The target is a bacterial transposase.

Target sequence: MSIRYSQDFKDSLVKLHQEGRSLKSLAEEFGPSKDSIAIWVKQATPVMIQGRSKTFKDVKQLDKRLAILEEENEILSRIA

Starting minibinder sequence: SEEERLQLQMSSVVARALAVLRKPDKDLAELERLRREHRRLARRARGFPNRDFRAMARAQTRALDRAVREVRRLLRARAAAQ

Structure prediction before any mutation:
């Protein structure tokens, strides 16, 4: 029996994996199989990734994202 | 089907809760609202024979309960540090 998941849920789990959460951890916490999540990750991965120039602004933005991800990871690690 | 609609609704509520967690301003009131909505949907899931669906609903309920507790802890710590 398959289970239907909304696209925004699939996208959320893909993003968590791209940010460092293992497929096993996500499957245990949220319910989908590791294999399902792996498929969603593959489907979201672009075939051609375009690099863009890094500016001073881009570096500052990356620092902010890192701080946000550290908080998220701390929260999600504790609820796992 | 009704089960499939419920599955889509529940996973969408979880996605919205995850979006709250991504923001630096952790909107606890919104997270608690989403947890209450998910609990209403999870109660309806009990009415279906699909064991995998019921197990998923229970796992997601535990995850959201923990998320609310951890956000409360984080916000208390932030308030104490000011």
């Amino acid at each position: 029996m398959s289970i239907r998941y909304s696209q925004d849920f699939k996208d959320s789990l893909v993003k968590l994996h791209q940010e460092g959460r293992s497929l096993k951890s996500l499957a245990e916490e949220f319910g989908p199989s590791k294999d399902s999540i792996a498929i969603w990750v593959k489907q979201a991965t672009p075939v051609m990734i375009q690099g863009r120039s890094k500016t001073f602004k881009d570096v500052k933005q990356l620092d902010k994202r890192l701080a946000i991800l550290e908080e998220e990871n701390e929260i999600l690690s504790r609820i796992a | 089907s009704e089960e499939e609609r419920l599955q889509l609704q529940m996973s969408s509520v979880v996605a919205r809760a995850l979006a709250v967690l991504r923001k630096p301003d952790k909107d606890l009131a919104e997270l608690e609202r989403l947890r209450r909505e998910h609990r209403r949907l999870a109660r309806r899931a009990r009415g279906f024979p699909n064991r995998d669906f019921r197990a998923m609903a229970r796992a997601q309920t535990r995850a959201l309960d923990r998320a609310v507790r951890e956000v409360r802890r984080l916000l208390r710590a932030r308030a104490a540090a000011q």

Every structure and binding outcome described here was computed, and none was measured.

The first mutant carried E4M/R73K, and its predicted binding was far weaker than that of the starting design, which remained the incumbent. Binder E4 had formed a salt bridge with target R4, while binder R73 had sat near the like charge of target R78. The mutant could not be placed reliably on the target. Methionine cannot form a salt bridge, which may explain the loss, although the two replacements were not separated.

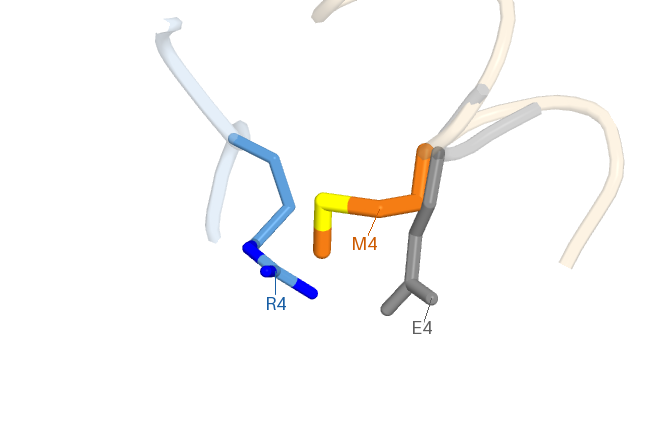
E4M beside target R4, overlaid on the earlier pose, with the old side chain gray, the new one orange and the target blue. Here and below, any dashes link polar atoms that lie close in one sampled model; the text counts only contacts that most of the models share.

E70A produced much weaker modelled binding. In the binder's third helix, E70 had rested against target R78 and paired with its charge. Alanine offers neither the reach nor the charge, a plausible reason why no dependable complex emerged.

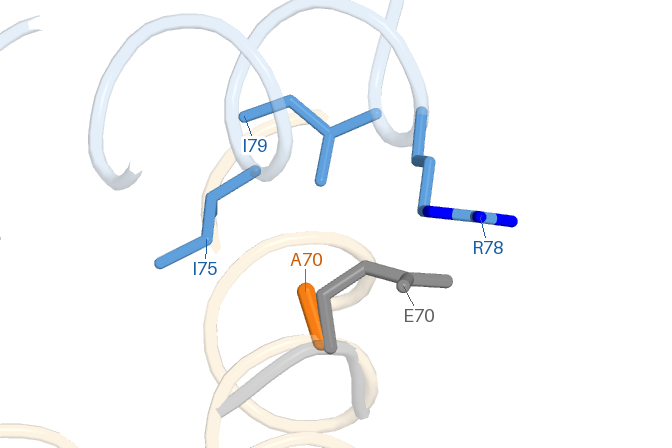
E70A on the earlier pose, with target I75, R78 and I79.

Predicted affinity following E4Q/R78K turned out far lower. Two salt bridges were involved, from binder E4 to target R4 and from binder R78 to target E71. Glutamine removes a charge whereas lysine keeps one, so suspicion fell on position 4, but the mutant gave no trustworthy structure to confirm this.

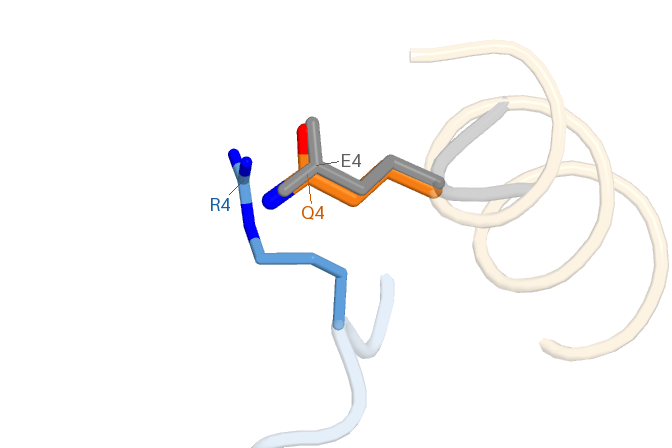
E4Q on the earlier pose, next to target R4.

Compared with the incumbent, the binder carrying Q7D/L21F/D52W/V71L showed a large loss of predicted affinity. Binder Q7 had lain against target I3 and R4, hydrogen bonding to the latter's backbone, and binder L21 had met target I75 and L76. The other two positions had only grazed the target. A shorter side chain at 7 or added bulk elsewhere could have left the binding mode uncertain.

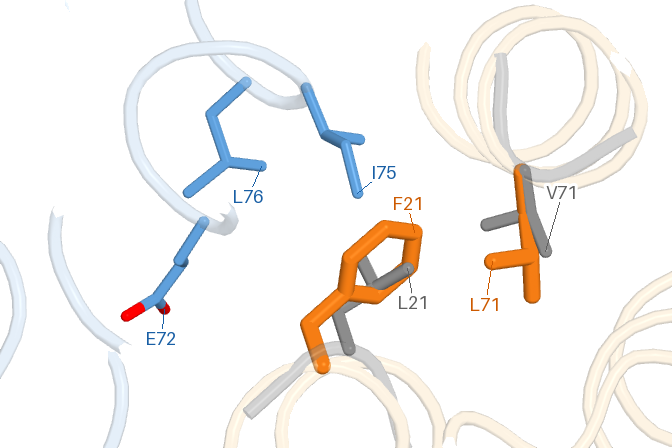
L21F and V71L on the earlier pose, with target E72, I75 and L76.

The Q60D mutant came next, and its computed binding was far weaker than the incumbent's. Binder Q60 had hydrogen bonded to the backbone of target F30. Aspartate is shorter, lacks the amide donor and would bring negative charge near target E29, any of which might account for the lack of a well-defined complex.

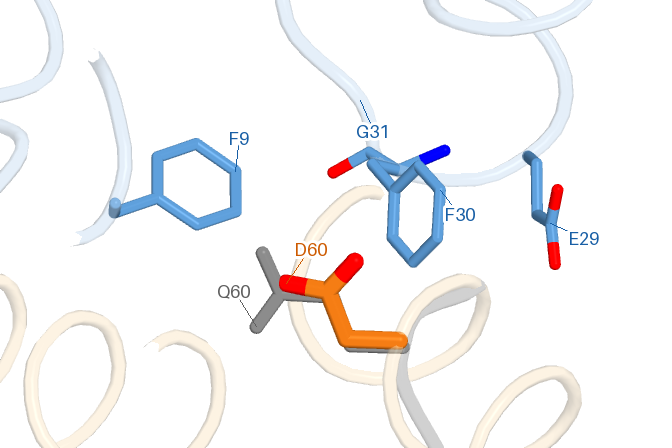
Q60D on the earlier pose, among target F9, E29, F30 and G31.

F48Y/A67G produced tighter predicted binding, and this mutant became the incumbent. Binder position 48, in a loop, had no lasting target contact before or after, while glycine at 67 gave up alanine's contact with target I79. Elsewhere, binder D52 came to rest on target I3, and binder L21 and R22 parted from target I75 and E72, respectively. The interface thus seemed to rely less on the target's C-terminal stretch, though the contacts did not show which replacement helped.

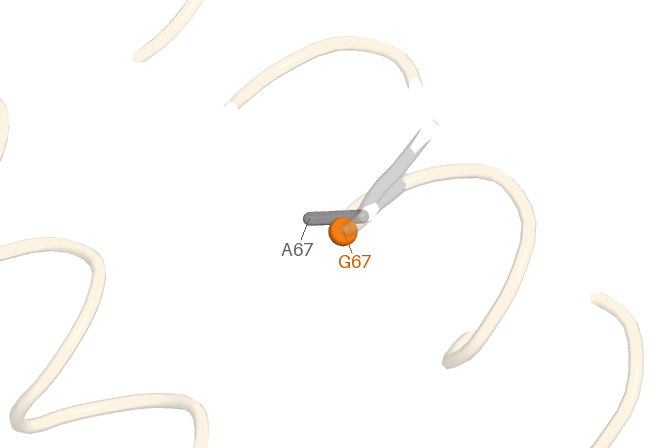
A67G with the old binder overlaid on the new pose and no target residue near enough to draw.

Modelled affinity following K26P turned out much lower. Binder K26 had no persistent target contact in the incumbent, so a lost interaction did not explain why the mutant lacked a reliable placement. Proline restricts the backbone and may have distorted the loop after the first helix.

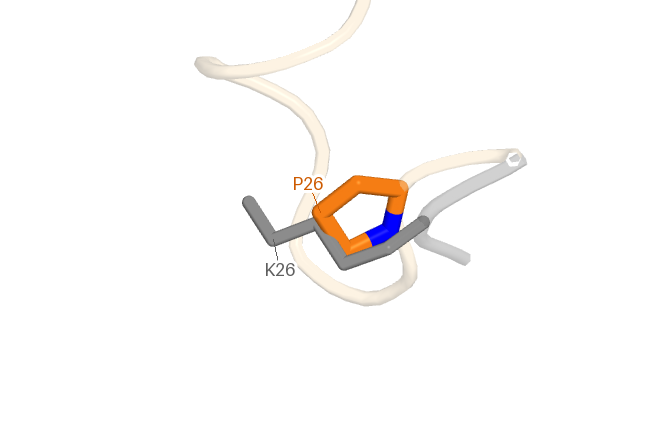
K26P on the earlier pose, with no target residue in drawing range.

Relative to the incumbent, the binder carrying Q7G/S12N/R22K/D52T showed a steep loss of expected affinity. All four original residues had touched the target: Q7 at target I3 and R4, S12 through hydrogen bonds to target S6 and D8, R22 through a salt bridge to target E19, and D52 at target I3. No credible complex was found. Glycine removes a side chain and tends to loosen a helix, but the blame could not be apportioned.

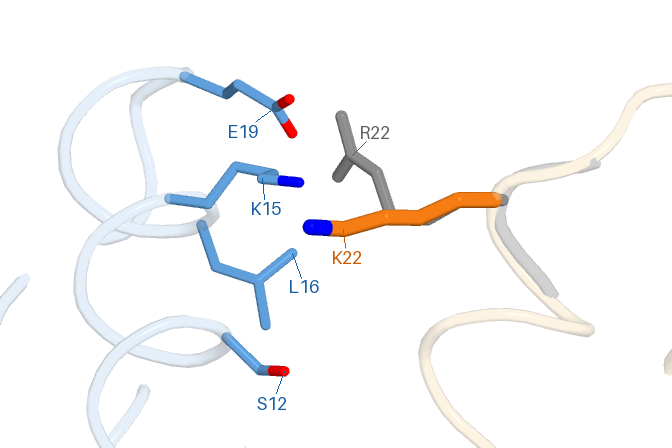
R22K on the earlier pose, with target S12, K15, L16 and E19.

For the L21A mutant, predicted binding was stronger than the incumbent's, and the replacement was carried forward with F48Y/A67G. Neither leucine nor alanine at this first-helix position held a steady contact with the target. Trimming an unused hydrophobic side chain may have helped, but the contacts offered no explanation.

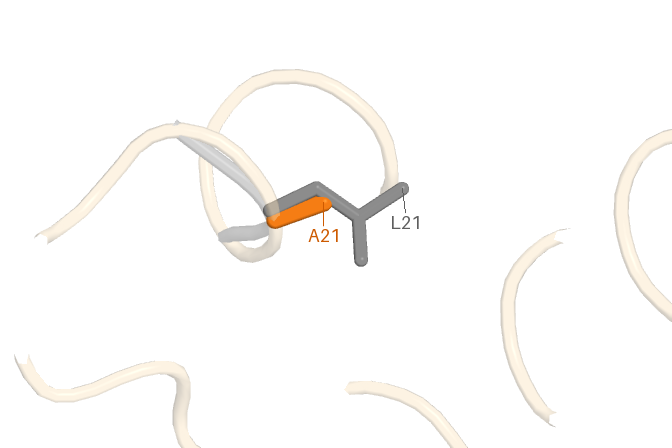
L21A, with no target residue close enough to show.

K26P/A59I produced far weaker computed binding. Binder A59 had brushed target E29, F30 and G31, but the binder shifted, leaving I59 without a stable partner and separating binder V14 from target F30. Since K26P had already been damaging alone, the proline was the likelier cause.

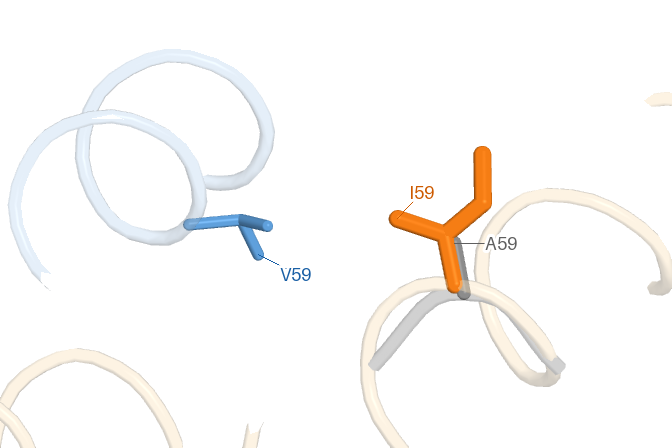
A59I and target V59, with the old binder overlaid on the new pose.

Predicted affinity following E4A/A15P turned out far lower. Alanine could not keep binder E4's salt bridge to target R4, and proline replaced binder A15, which had nestled against target D8 and F9. A proline in mid-helix also breaks backbone hydrogen bonding, so either replacement could explain why no convincing complex formed.

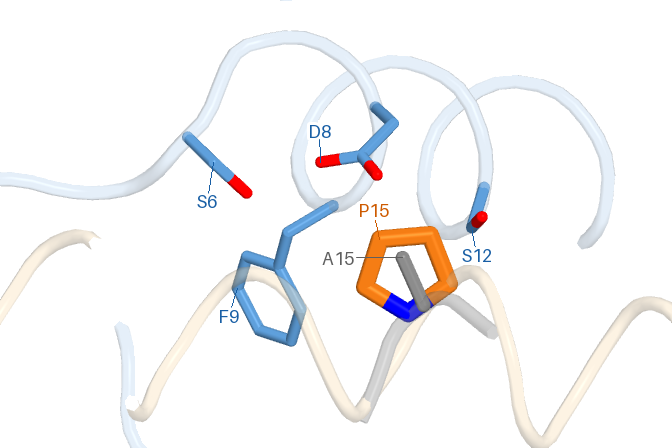
A15P on the earlier pose, with target S6, D8, F9 and S12.

Against the incumbent, the binder carrying S11L showed a large drop in modelled affinity. Binder S11 had fitted against target Y5 and F9 while hydrogen bonding to both the backbone and side chain of target S6. Leucine has no hydroxyl and was probably too bulky for this site, although the mutant's position was too uncertain to show a clash.

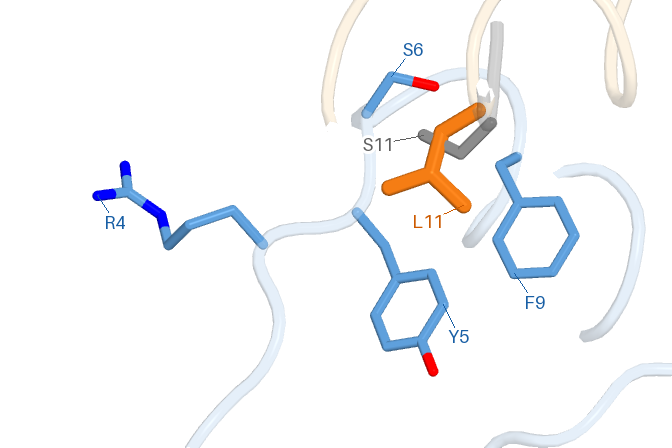
S11L on the earlier pose, among target R4, Y5, S6 and F9.

The V14E mutant was assessed next, and its predicted binding was much weaker than the incumbent's. Binder V14 had sat against the rings of target F9 and F30. Burying a carboxylate among nonpolar groups means stripping away its water with little compensation, which probably explains the absence of a reliable complex.

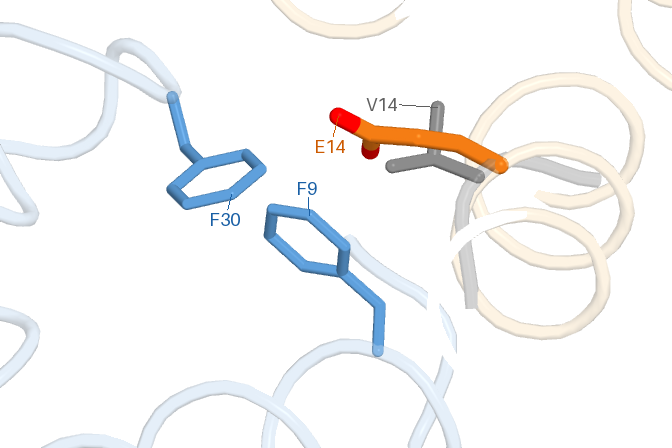
V14E on the earlier pose, facing target F9 and F30.

R16K/A21L/R22S/A59I produced essentially unaltered predicted binding, so the incumbent stayed. Binder I59 settled on target F30 and G31, binder L18 reached target S12, and binder Q60 regained its hydrogen bond to the target F30 backbone. However, serine at 22 lost the salt bridge to target E19, while binder positions 16 and 21 remained unengaged. Gains and losses may have cancelled.

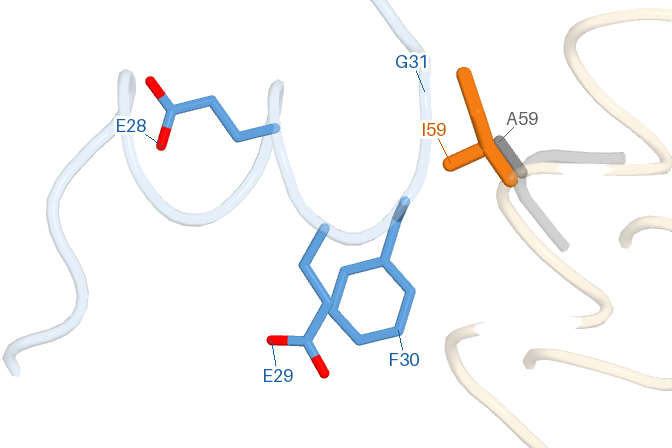
A59I with target E28, E29, F30 and G31.

Computed affinity following A15L/A63H turned out about the same, and neither replacement was kept. The binder adopted a different orientation, in which L15 met target F9, S12, L13 and F30. Binder A63 had touched target F30, whereas histidine hydrogen bonded to target E29 and the backbone of target I79. The larger side chains apparently suited another arrangement without improving on the old one.

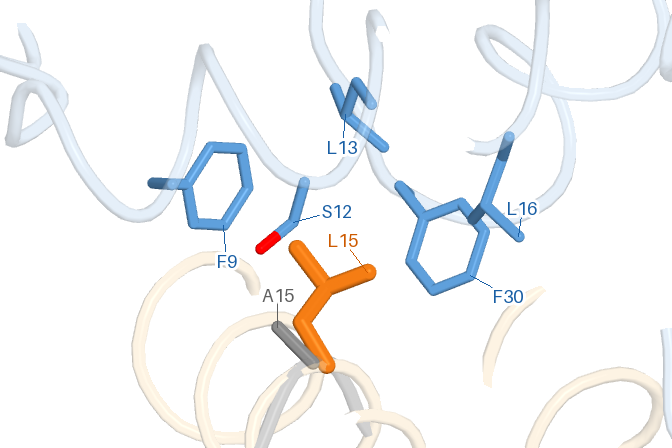
A15L with target F9, S12, L13, L16 and F30, the old binder overlaid on the new pose.

Compared with the incumbent, the binder carrying S12E/R66K showed little change in predicted affinity and was set aside. Binder K66 formed a salt bridge with target E29, which arginine had only skimmed. Binder E12 hydrogen bonded to target S6 but put a negative charge beside target D8, formerly a hydrogen-bond partner, and binder S11 lost its bond to the target S6 side chain. These effects may have offset one another.

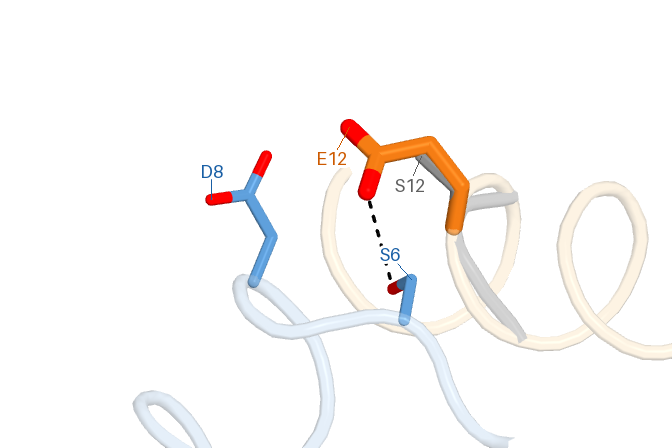
S12E beside target S6 and D8.

For the R5E/A55R/A57S/A59I mutant, modelled binding was stronger than the incumbent's, and all four replacements were kept. Binder positions 5, 55 and 57 made no consistent target contact before or after. I59 pressed against target F30 and G31, which alanine had scarcely reached. Fuller hydrophobic packing was a plausible contributor, but A59I was never tested alone and had brought no net gain in its earlier combinations.

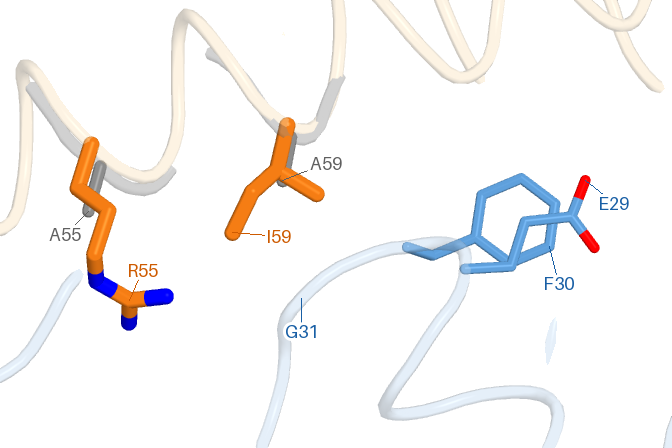
A59I and A55R with target E29, F30 and G31.

A15E produced far weaker predicted binding. Like alanine, glutamate lay against target D8 and F9, and it added a hydrogen bond to target S12, but its charge now sat close to that of target D8. Binder S12 lost its hydrogen bonds to target S6 and D8, and binder N50 left target M1. Charge repulsion probably disturbed the neighbouring polar network.

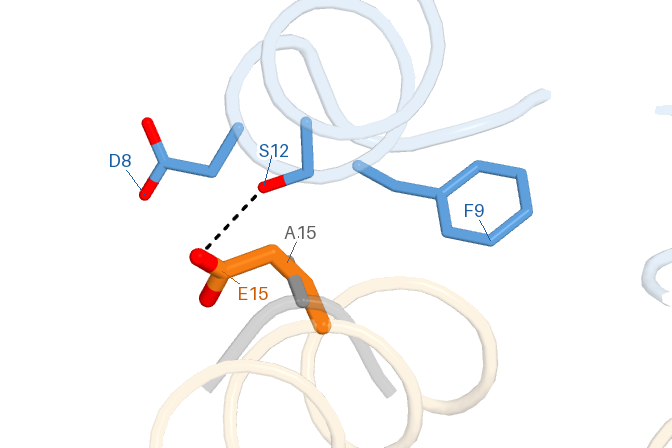
A15E with target D8, F9 and S12.

The best design overall therefore carried R5E/L21A/F48Y/A55R/A57S/A59I/A67G. It had a confidently modelled interface and was predicted to bind far better than the starting design.

Final sequence: SEEEELQLQMSSVVARALAVARKPDKDLAELERLRREHRRLARRARGYPNRDFRRMSRIQTRALDRGVREVRRLLRARAAAQ

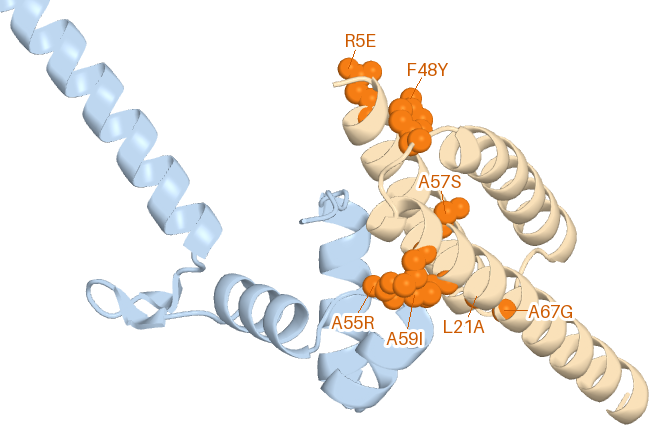
The final complex, with the target pale blue, the binder pale orange and side chains changed from the start as orange spheres.

The predictions favored a binder whose first helix carried most of the interface. Along the target's N-terminal residues, that meant an acidic E4 for target R4, a hydrogen-bonding Q7, a nonpolar L8, and small hydroxyl-bearing residues at 11 and 12 for target S6 and D8. Further along, nonpolar V14, A15 and L18 covered target F9, L16 and F30, and basic R22 paired with target E19. From the third helix, the favored design added hydrophobic M56, I59 and A63 around target F30 and G31, with a basic residue at 66 for target E29. The predictions disfavored bulk at binder position 11, negative charge at 14, 15 or 60, and proline at 26. Removing the acid at 70 was costly in the starting design, and every mutant lacking the acid at 4 fared poorly, although each also carried a second replacement.